Scientist: This site on the CASTOR ACT domain-containing protein combines an exposed strand edge, hydrophobic side chains and scattered charges. How does a minibinder satisfy the backbone hydrogen bonds and cover the greasy surface while accommodating those charges?

The target is: MKLKVITNDLSVCKVSDINDIKLNSSFYFIGKTDQEISLVCDTKDVPSTTLAREDHWKGFRIEEGELDFSLIGILSKITGILAENKIGIFAISTFNTDYVLVKKENFNRALEVLEKSGYEILN

The starting binder is: GPPFRIRLAQPPRFPDRGLLLPPVLFVSFDPELAGYSEAGRVRREFLRELDEAQPRHRRAWRRFLRALQ

Structure prediction before any mutation:
């Protein structure tokens, strides 16, 4: 199974107003719940006003072919390996694939652990 | 805070922007918030809840795609 490295430096944010988000930027995820508006984006694109932000995330995505509706058990396996190795994660599941973020300080170790577990790392 | 969170963001509507966003599943796990003696149990609970959330995420996507047609 192949994992594609995301070159961006990413931030995980909480925002109060959708109008603050740079919707014309090239890379982001927006999610709204009854409690918050969450934004994951390139650090350079973080709005000037946020309720909270966490910088220094790095990530990768599952680089499989077209996946029907979900990667059943695939995200659980990857995040389980990282959790067992005490690497915290923030993951985003979309229609096409899953994105897994770790703090930048853990990124090289996360890739090494996954490579030893049989994942191919694409840069 | 809790050692993990699994949140399904429903397809939100922003009527002031005429914006319809797709569903997204956000997942976090922080092993430093799991106690030493509970780390294995907390990890297993996290993985179980993640597997249980995926069908709900798929259903949300089916509803979203139907609404676009």
């Amino acid at each position: 199974m192949k994992l594609k490295v995301i070159t961006n430096d990413l931030s995980v944010c909480k925002v109060s107003d959708i109008n603050d988000i740079k919707l014309n930027s090239s890379f982001y995820f927006i999610g709204k719940t009854d409690q918050e508006i969450s934004l994951v984006c390139d650090t350079k694109d973080v709005p000037s006003t946020t309720l909270a932000r966490e910088d220094h995330w790095k990530g990768f995505r599952i680089e499989e072919g077209e996946l029907d509706f979900s990667l059943i058990g695939i995200l659980s396996k990857i995040t389980g390996i990282l959790a067992e190795n005490k690497i915290g994660i923030f993951a985003i599941s979309t229609f096409n694939t899953d994105y897994v973020l770790v703090k930048k300080e853990n990124f090289n170790r996360a890739l090494e652990v996954l490579e030893k577990s049989g994942y191919e790392i694409l840069n | 805070g809790p050692p993990f969170r699994i949140r399904l963001a429903q397809p939100p509507r922003f009527p002031d922007r005429g914006l319809l966003l797709p569903p997204v599943l956000f997942v976090s796990f922080d092993p430093e918030l799991a106690g030493y003696s509970e780390a294995g149990r907390v990890r297993r609970e996290f993985l179980r809840e993640l597997d249980e959330a995926q069908p709900r995420h798929r259903r949300a996507w089916r509803r979203f795609l139907r609404a676009l047609q």

Colleague: We can compare variants step by step. All structures and binding effects here are computed, and would need experiments to confirm them.

Scientist: Arg43, in the binder's helix, rests against target Ala83 and Glu84. How does Arg43Ile compare with the start?

Colleague: It is predicted to do far worse, and the binder cannot be placed reliably. Losing a positive charge near Glu84 might matter, but without a dependable structure the cause is unclear.

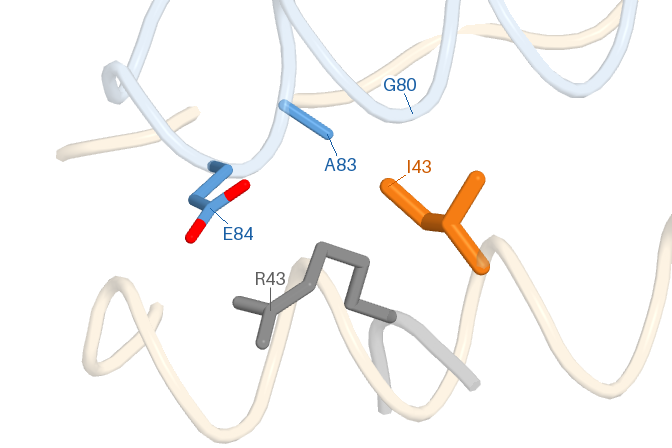
Arg43Ile laid onto the starting pose, with the old side chain gray, the new one orange, and target Gly80, Ala83 and Glu84 blue. Each close-up shows one of several predicted models, with close polar atoms joined by dashes; the text goes by what most predictions agree on, which may be fewer bonds.

Scientist: If we make Arg43Lys instead, beside the same target pair, do we lose affinity?

Colleague: No, predicted affinity is about the same. Lysine keeps the Ala83 contact and forms a salt bridge with Glu84, although binder Leu21 loses touch with target Ile30. The start remains the current lead.

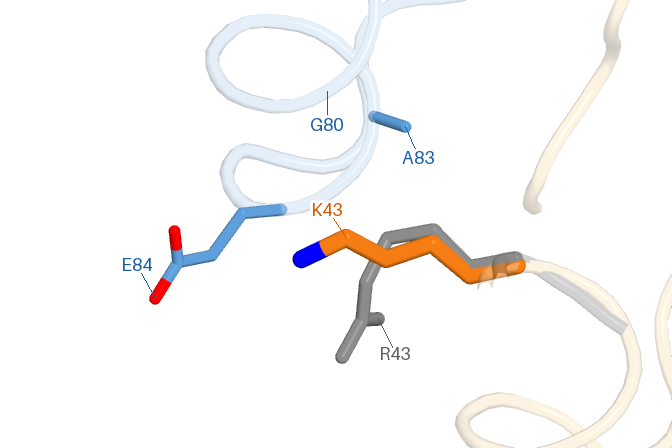
Arg43Lys beside target Gly80, Ala83 and Glu84.

Scientist: Binder Ser28, on the strand that pairs with the target, only grazes target Ile89 and Phe90. Is Ser28Ala a gain, a loss or neutral?

Colleague: A large predicted loss. Alanine grazes the same residues, while binder Phe26 loses target Ser38. The hydroxyl may support the local structure, but the contacts hardly explain so large a drop.

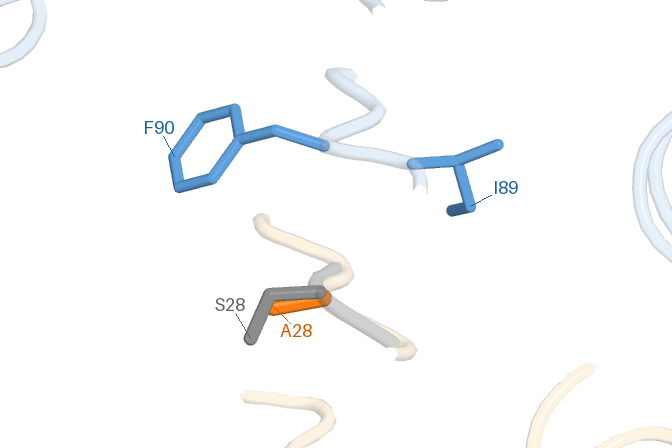
Ser28Ala near target Ile89 and Phe90.

Scientist: Ser37, in the binder's helix, has no lasting target contact. Could Ser37Asp cost some grip?

Colleague: No, the modelled grip tightens, and this becomes the current lead. Aspartate has no steady partner either, and binder Arg5 and Arg58 lose target Glu36 and Phe69, respectively. The contacts don't explain the gain; a negative charge near the helix's beginning may stabilize it.

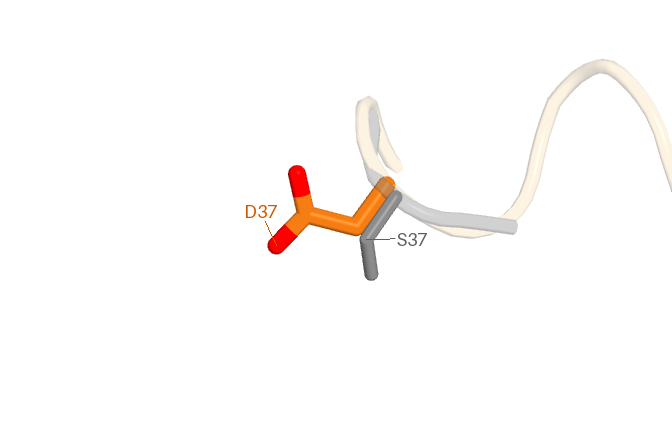
Ser37Asp, with no target residue close enough to draw.

Scientist: Binder Leu19, on a strand, touches target Ile18, and helical Phe46 touches target Thr79. How does a variant with Leu19Trp and Phe46His bind?

Colleague: Far more weakly than the current lead, by prediction. Tryptophan reaches target Ile18 and Leu23, but histidine holds nothing steadily, and binder Val27 and Phe29 lose packing against the target's edge strand. Either mutation could be responsible.

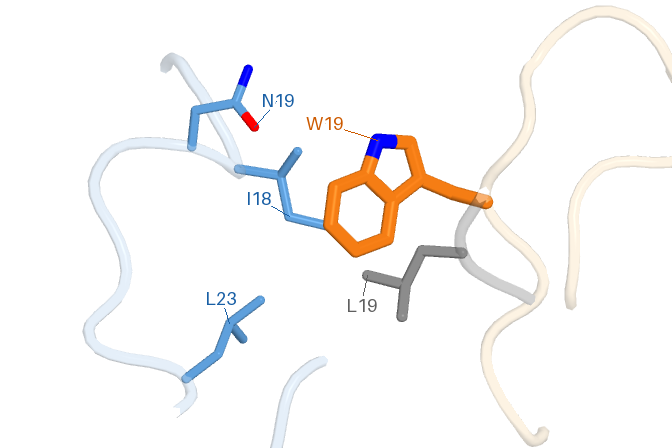
Leu19Trp with target Ile18, Asn19 and Leu23.

Scientist: Binder Pro31 lies in a loop against target Lys86, Ile87 and Gly88. Does Pro31Leu make a stronger or weaker binder?

Colleague: A much weaker one is predicted, with no trustworthy bound arrangement. Proline's compact ring restricts the backbone and may shape this loop to fit the target's.

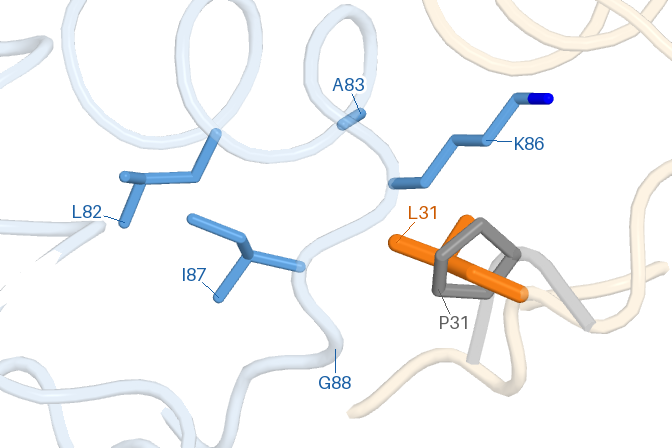
Pro31Leu with target Leu82, Ala83, Lys86, Ile87 and Gly88.

Scientist: Pro12, on the binder's second strand, has no steady target partner. How do you rate Pro12Glu?

Colleague: It is expected to outperform the current lead, and is carried forward with Ser37Asp. Glutamate lies against target Lys32 and forms a salt bridge with it. Binder Arg17 also gains target Ile18 and Leu23, and binder Phe26 gains target Ile30. Charge pairing plausibly helps, as may removing proline from a strand.

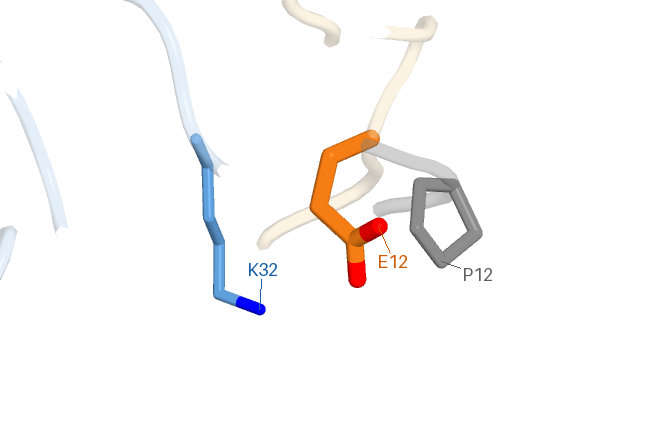
Pro12Glu beside target Lys32.

Scientist: Trp61, late in the binder's helix, leans on target Phe95. Does Trp61Thr sacrifice affinity?

Colleague: No, computed affinity roughly holds. Threonine still touches Phe95, and binder Gln54 picks up target Leu75, so a large ring seems unnecessary. The lead is unchanged.

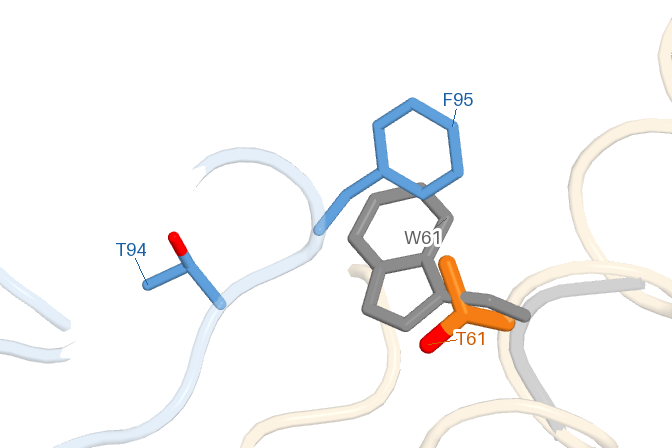
Trp61Thr near target Thr94 and Phe95.

Scientist: In the current lead, binder Arg43 still meets target Ala83 and Glu84. How would you label Arg43Ile in this background?

Colleague: Neutral, in the prediction, and it is not kept. Isoleucine touches both residues. Its earlier collapse therefore seems to depend on the surrounding sequence, with no strict need for positive charge here.

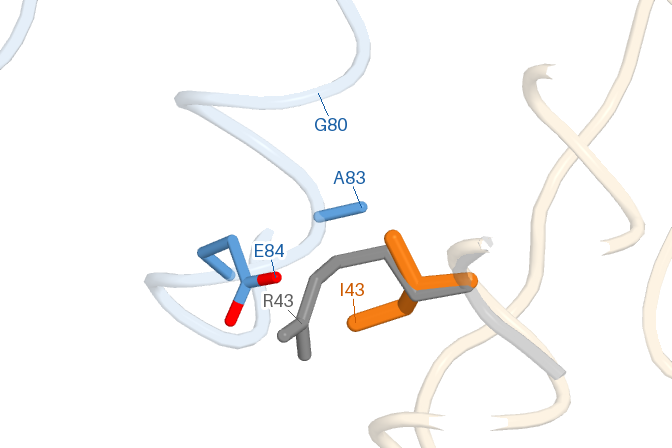
Arg43Ile with target Gly80, Ala83 and Glu84.

Scientist: Binder Arg13, on the second strand, makes no persistent target contact. Could Arg13Asp loosen the hold?

Colleague: Yes, the predicted hold loosens. Aspartate also lacks a target partner, and binder Gln10 even gains a backbone hydrogen bond to target Lys32. The contacts give no explanation, though aspartate generally suits strands poorly.

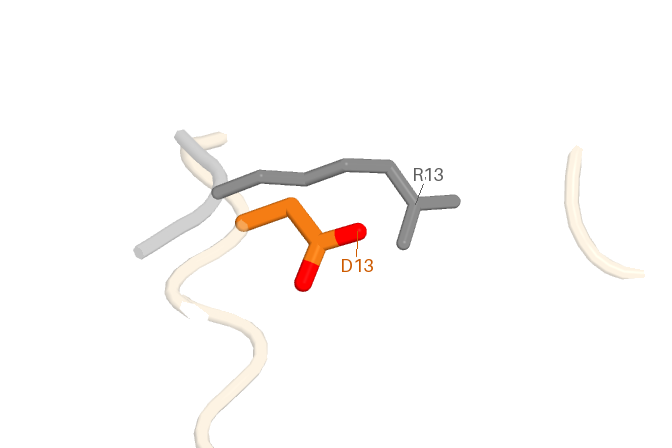
Arg13Asp, with no target residue within drawing distance.

Scientist: Binder Val27 nestles against target Ala91, and their backbones share a hydrogen bond. Describe how Val27Leu binds.

Colleague: It is modelled to bind more weakly than the current lead. Both contacts survive, while binder Arg7 trades its salt bridge with target Glu36 for a hydrogen bond to target Gln35. Valine, branched close to the backbone, may better support the paired strand.

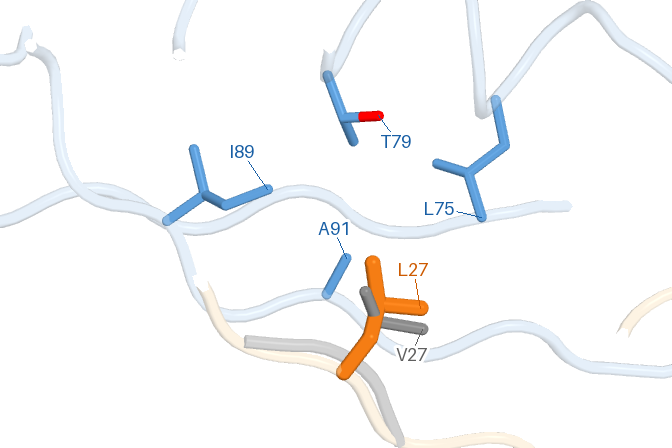
Val27Leu among target Leu75, Thr79, Ile89 and Ala91.

Scientist: In the current lead, binder Arg5 again pairs with target Glu36, and binder Glu12 with target Lys32. Is Arg5Ser plus Glu12Tyr stronger or weaker?

Colleague: Neither; predicted binding is about equivalent, so the lead stays. Both salt bridges disappear, but tyrosine still lies against Lys32. That packing may compensate, though this step cannot separate the mutations.

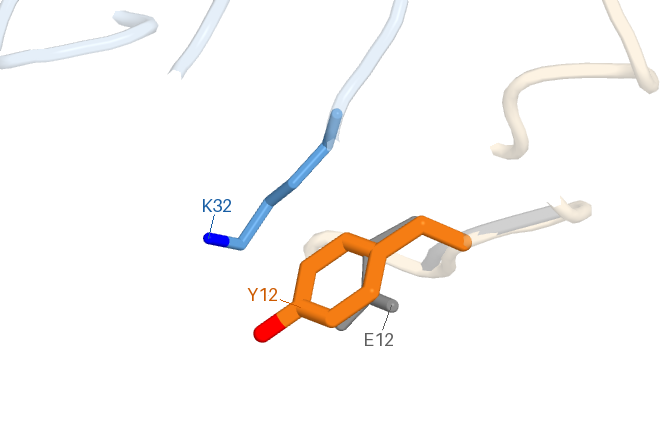
Glu12Tyr beside target Lys32.

Scientist: Back at binder Arg43, against target Ala83 and Glu84, how does Arg43Pro compare?

Colleague: It is predicted to roughly match the current lead, without replacing it. Proline makes no steady target contact, but binder Tyr36 and Val42 now meet Ala83, perhaps making up the difference.

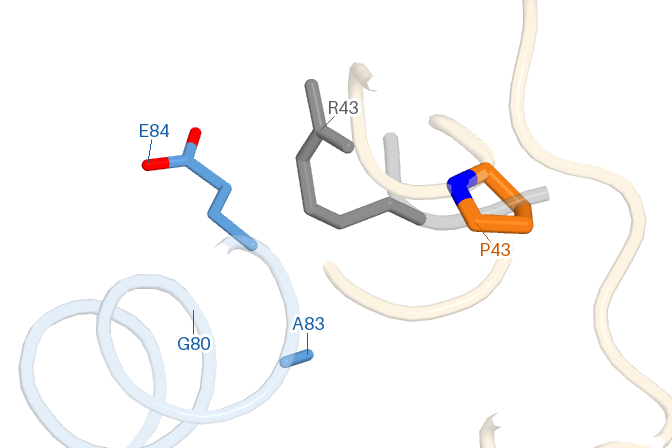
Arg43Pro near target Gly80, Ala83 and Glu84.

Scientist: Arg58, in the binder's helix, now only brushes target Ile72. Would Arg58Val lower affinity?

Colleague: No, expected affinity is about level, and the lead stands. Valine meets target Phe69, as does binder His57, but binder Phe26 and Val27 lose packing with target Ile30 and Ala91. These changes may cancel.

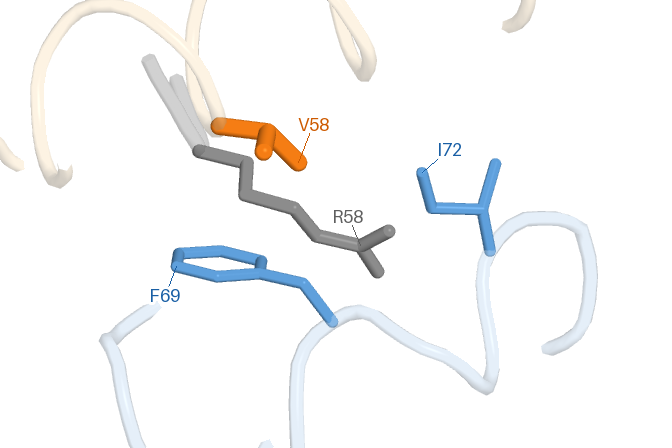
Arg58Val with target Phe69 and Ile72.

Scientist: Neighbouring binder His57 sits against target Ser93 and Thr94. Is His57Phe a gain, a loss or neutral?

Colleague: Neutral as computed, so histidine stays. Phenylalanine covers the same residues, suggesting that either flat ring fits.

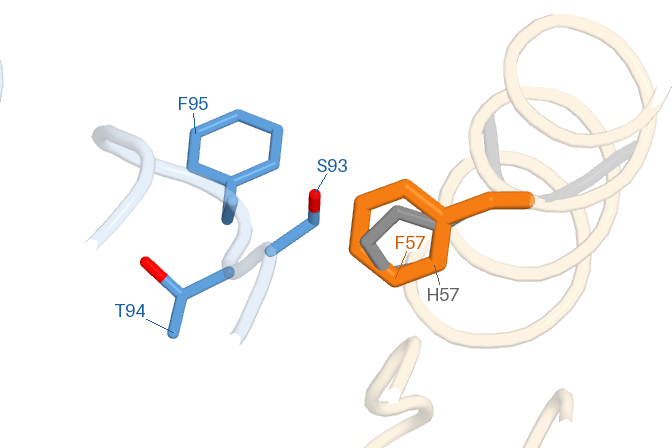
His57Phe with target Ser93, Thr94 and Phe95.

Scientist: Leu21, on the binder's third strand, contacts target Ile30. Might Leu21Asp cost some grip?

Colleague: Yes, the predicted grip loosens sharply, and no reliable complex emerges. Putting a carboxylate against a hydrophobic side chain probably costs hydration without supplying a partner.

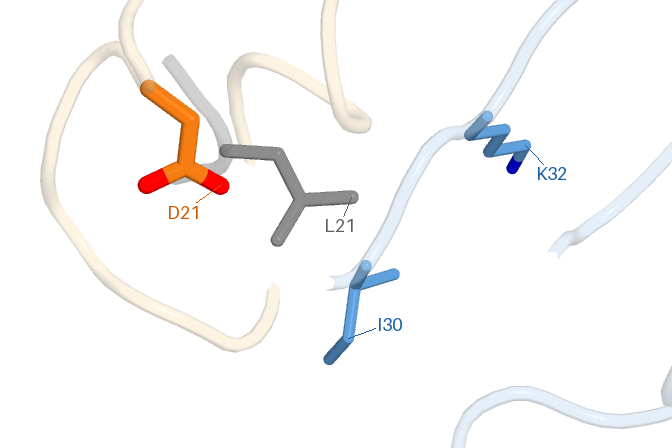
Leu21Asp near target Ile30 and Lys32.

Scientist: Binder Pro31 meets the target loop from Lys86 to Gly88, and binder Phe46 covers target Thr79. How does Pro31Val with Phe46Gln bind?

Colleague: Far more weakly than the current lead in the prediction, with its placement uncertain. Both positions have figured in earlier losses, so altered loop shape, lost aromatic packing or both could contribute.

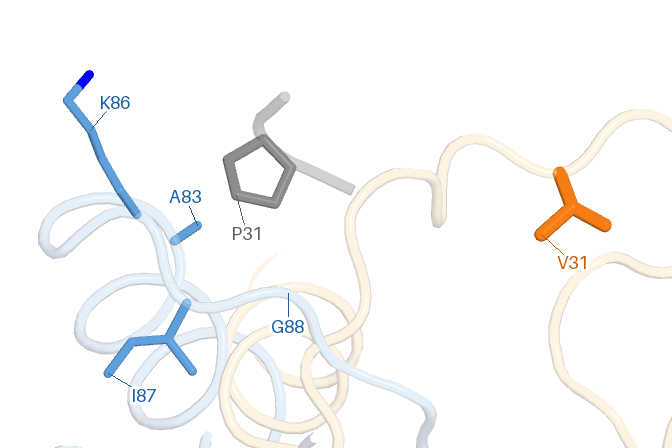
Pro31Val laid onto the earlier design's pose, with target Ala83, Lys86, Ile87 and Gly88.

Scientist: Binder Glu12 pairs with target Lys32. Binder Phe29 touches target Ala83 and Ile89, with a backbone hydrogen bond to the latter. Is Glu12Gln plus Phe29Ile stronger or weaker?

Colleague: Much weaker, as modelled. Glutamine touches Lys32 without the salt bridge, and isoleucine keeps Ile89 but loses Ala83. Nearby packing thins too. Since an earlier variant tolerates losing that bridge, I suspect the missing ring, but neither mutation is isolated.

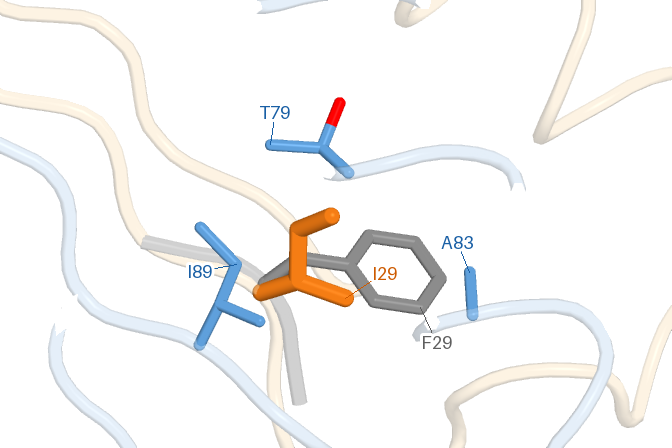
Phe29Ile with target Thr79, Ala83 and Ile89.

Scientist: Binder Tyr36 and Pro55, both helical, lack steady target contacts. How do you rate Tyr36Pro with Pro55Val?

Colleague: The pair is predicted to outperform the current lead, and is kept. Pro36 has no steady target partner, while Val55 meets target Ile72. Binder Asp51 also reaches Ile72, binder Pro31 gains target Ala83, and binder Gln54 hydrogen-bonds to target Asp98. Added packing may help, and proline usually suits a helix's beginning better than its middle, but neither mutation can take sole credit.

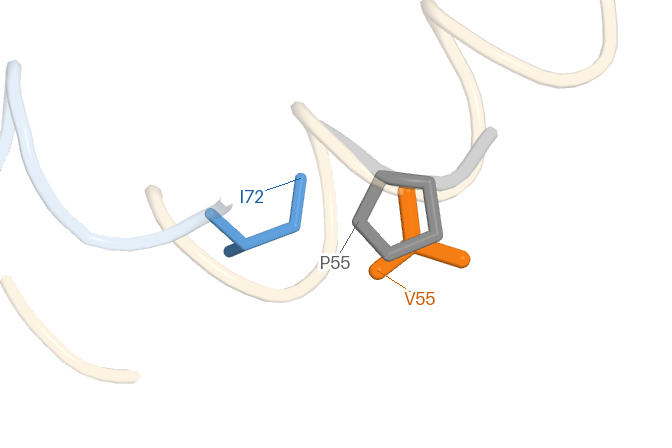
Pro55Val beside target Ile72.

Scientist: Which design comes out best overall?

Colleague: The one carrying Pro12Glu, Tyr36Pro, Ser37Asp and Pro55Val. It is predicted to bind far better than the start, with a confidently modelled interface.

Its sequence is: GPPFRIRLAQPERFPDRGLLLPPVLFVSFDPELAGPDEAGRVRREFLRELDEAQVRHRRAWRRFLRALQ

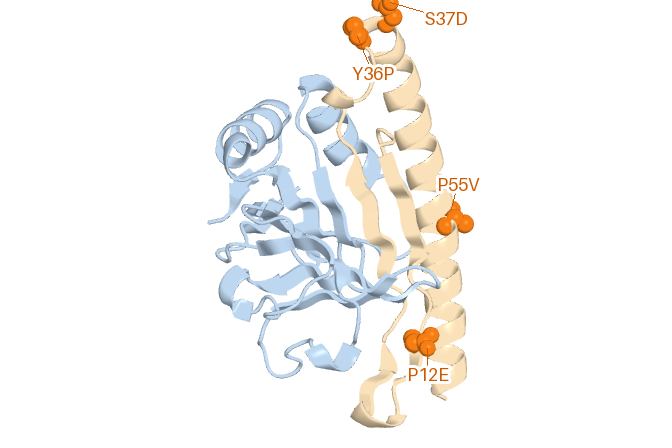
The final complex, with the target pale blue, the binder pale orange and side chains that differ from the start as orange spheres.

Scientist: So what does this target want from a binder?

Colleague: The predictions favor a strand whose Leu25, Val27 and Phe29 pair with the backbone of target Ser93, Ala91 and Ile89, with binder Phe26 spreading its ring across the target's sheet. On the binder, they prefer valine at 27, serine at 28, proline at 31 and hydrophobic leucine at 21. Phenylalanines at 29 and 46 look useful, though that evidence comes from paired mutations.

Around this core, they favor binder Glu12 beside target Lys32, and a helix with Asp37 and the Pro36 and Val55 pair, laying Leu47 and Leu50 against the target's helix. Binder positions 57, 58 and 61 tolerate the replacements tried, while tolerance at 43 depends on background. The predictions argue against aspartate at 13 or 21, and against disturbing the paired strand or the loop after it, even with conservative mutations.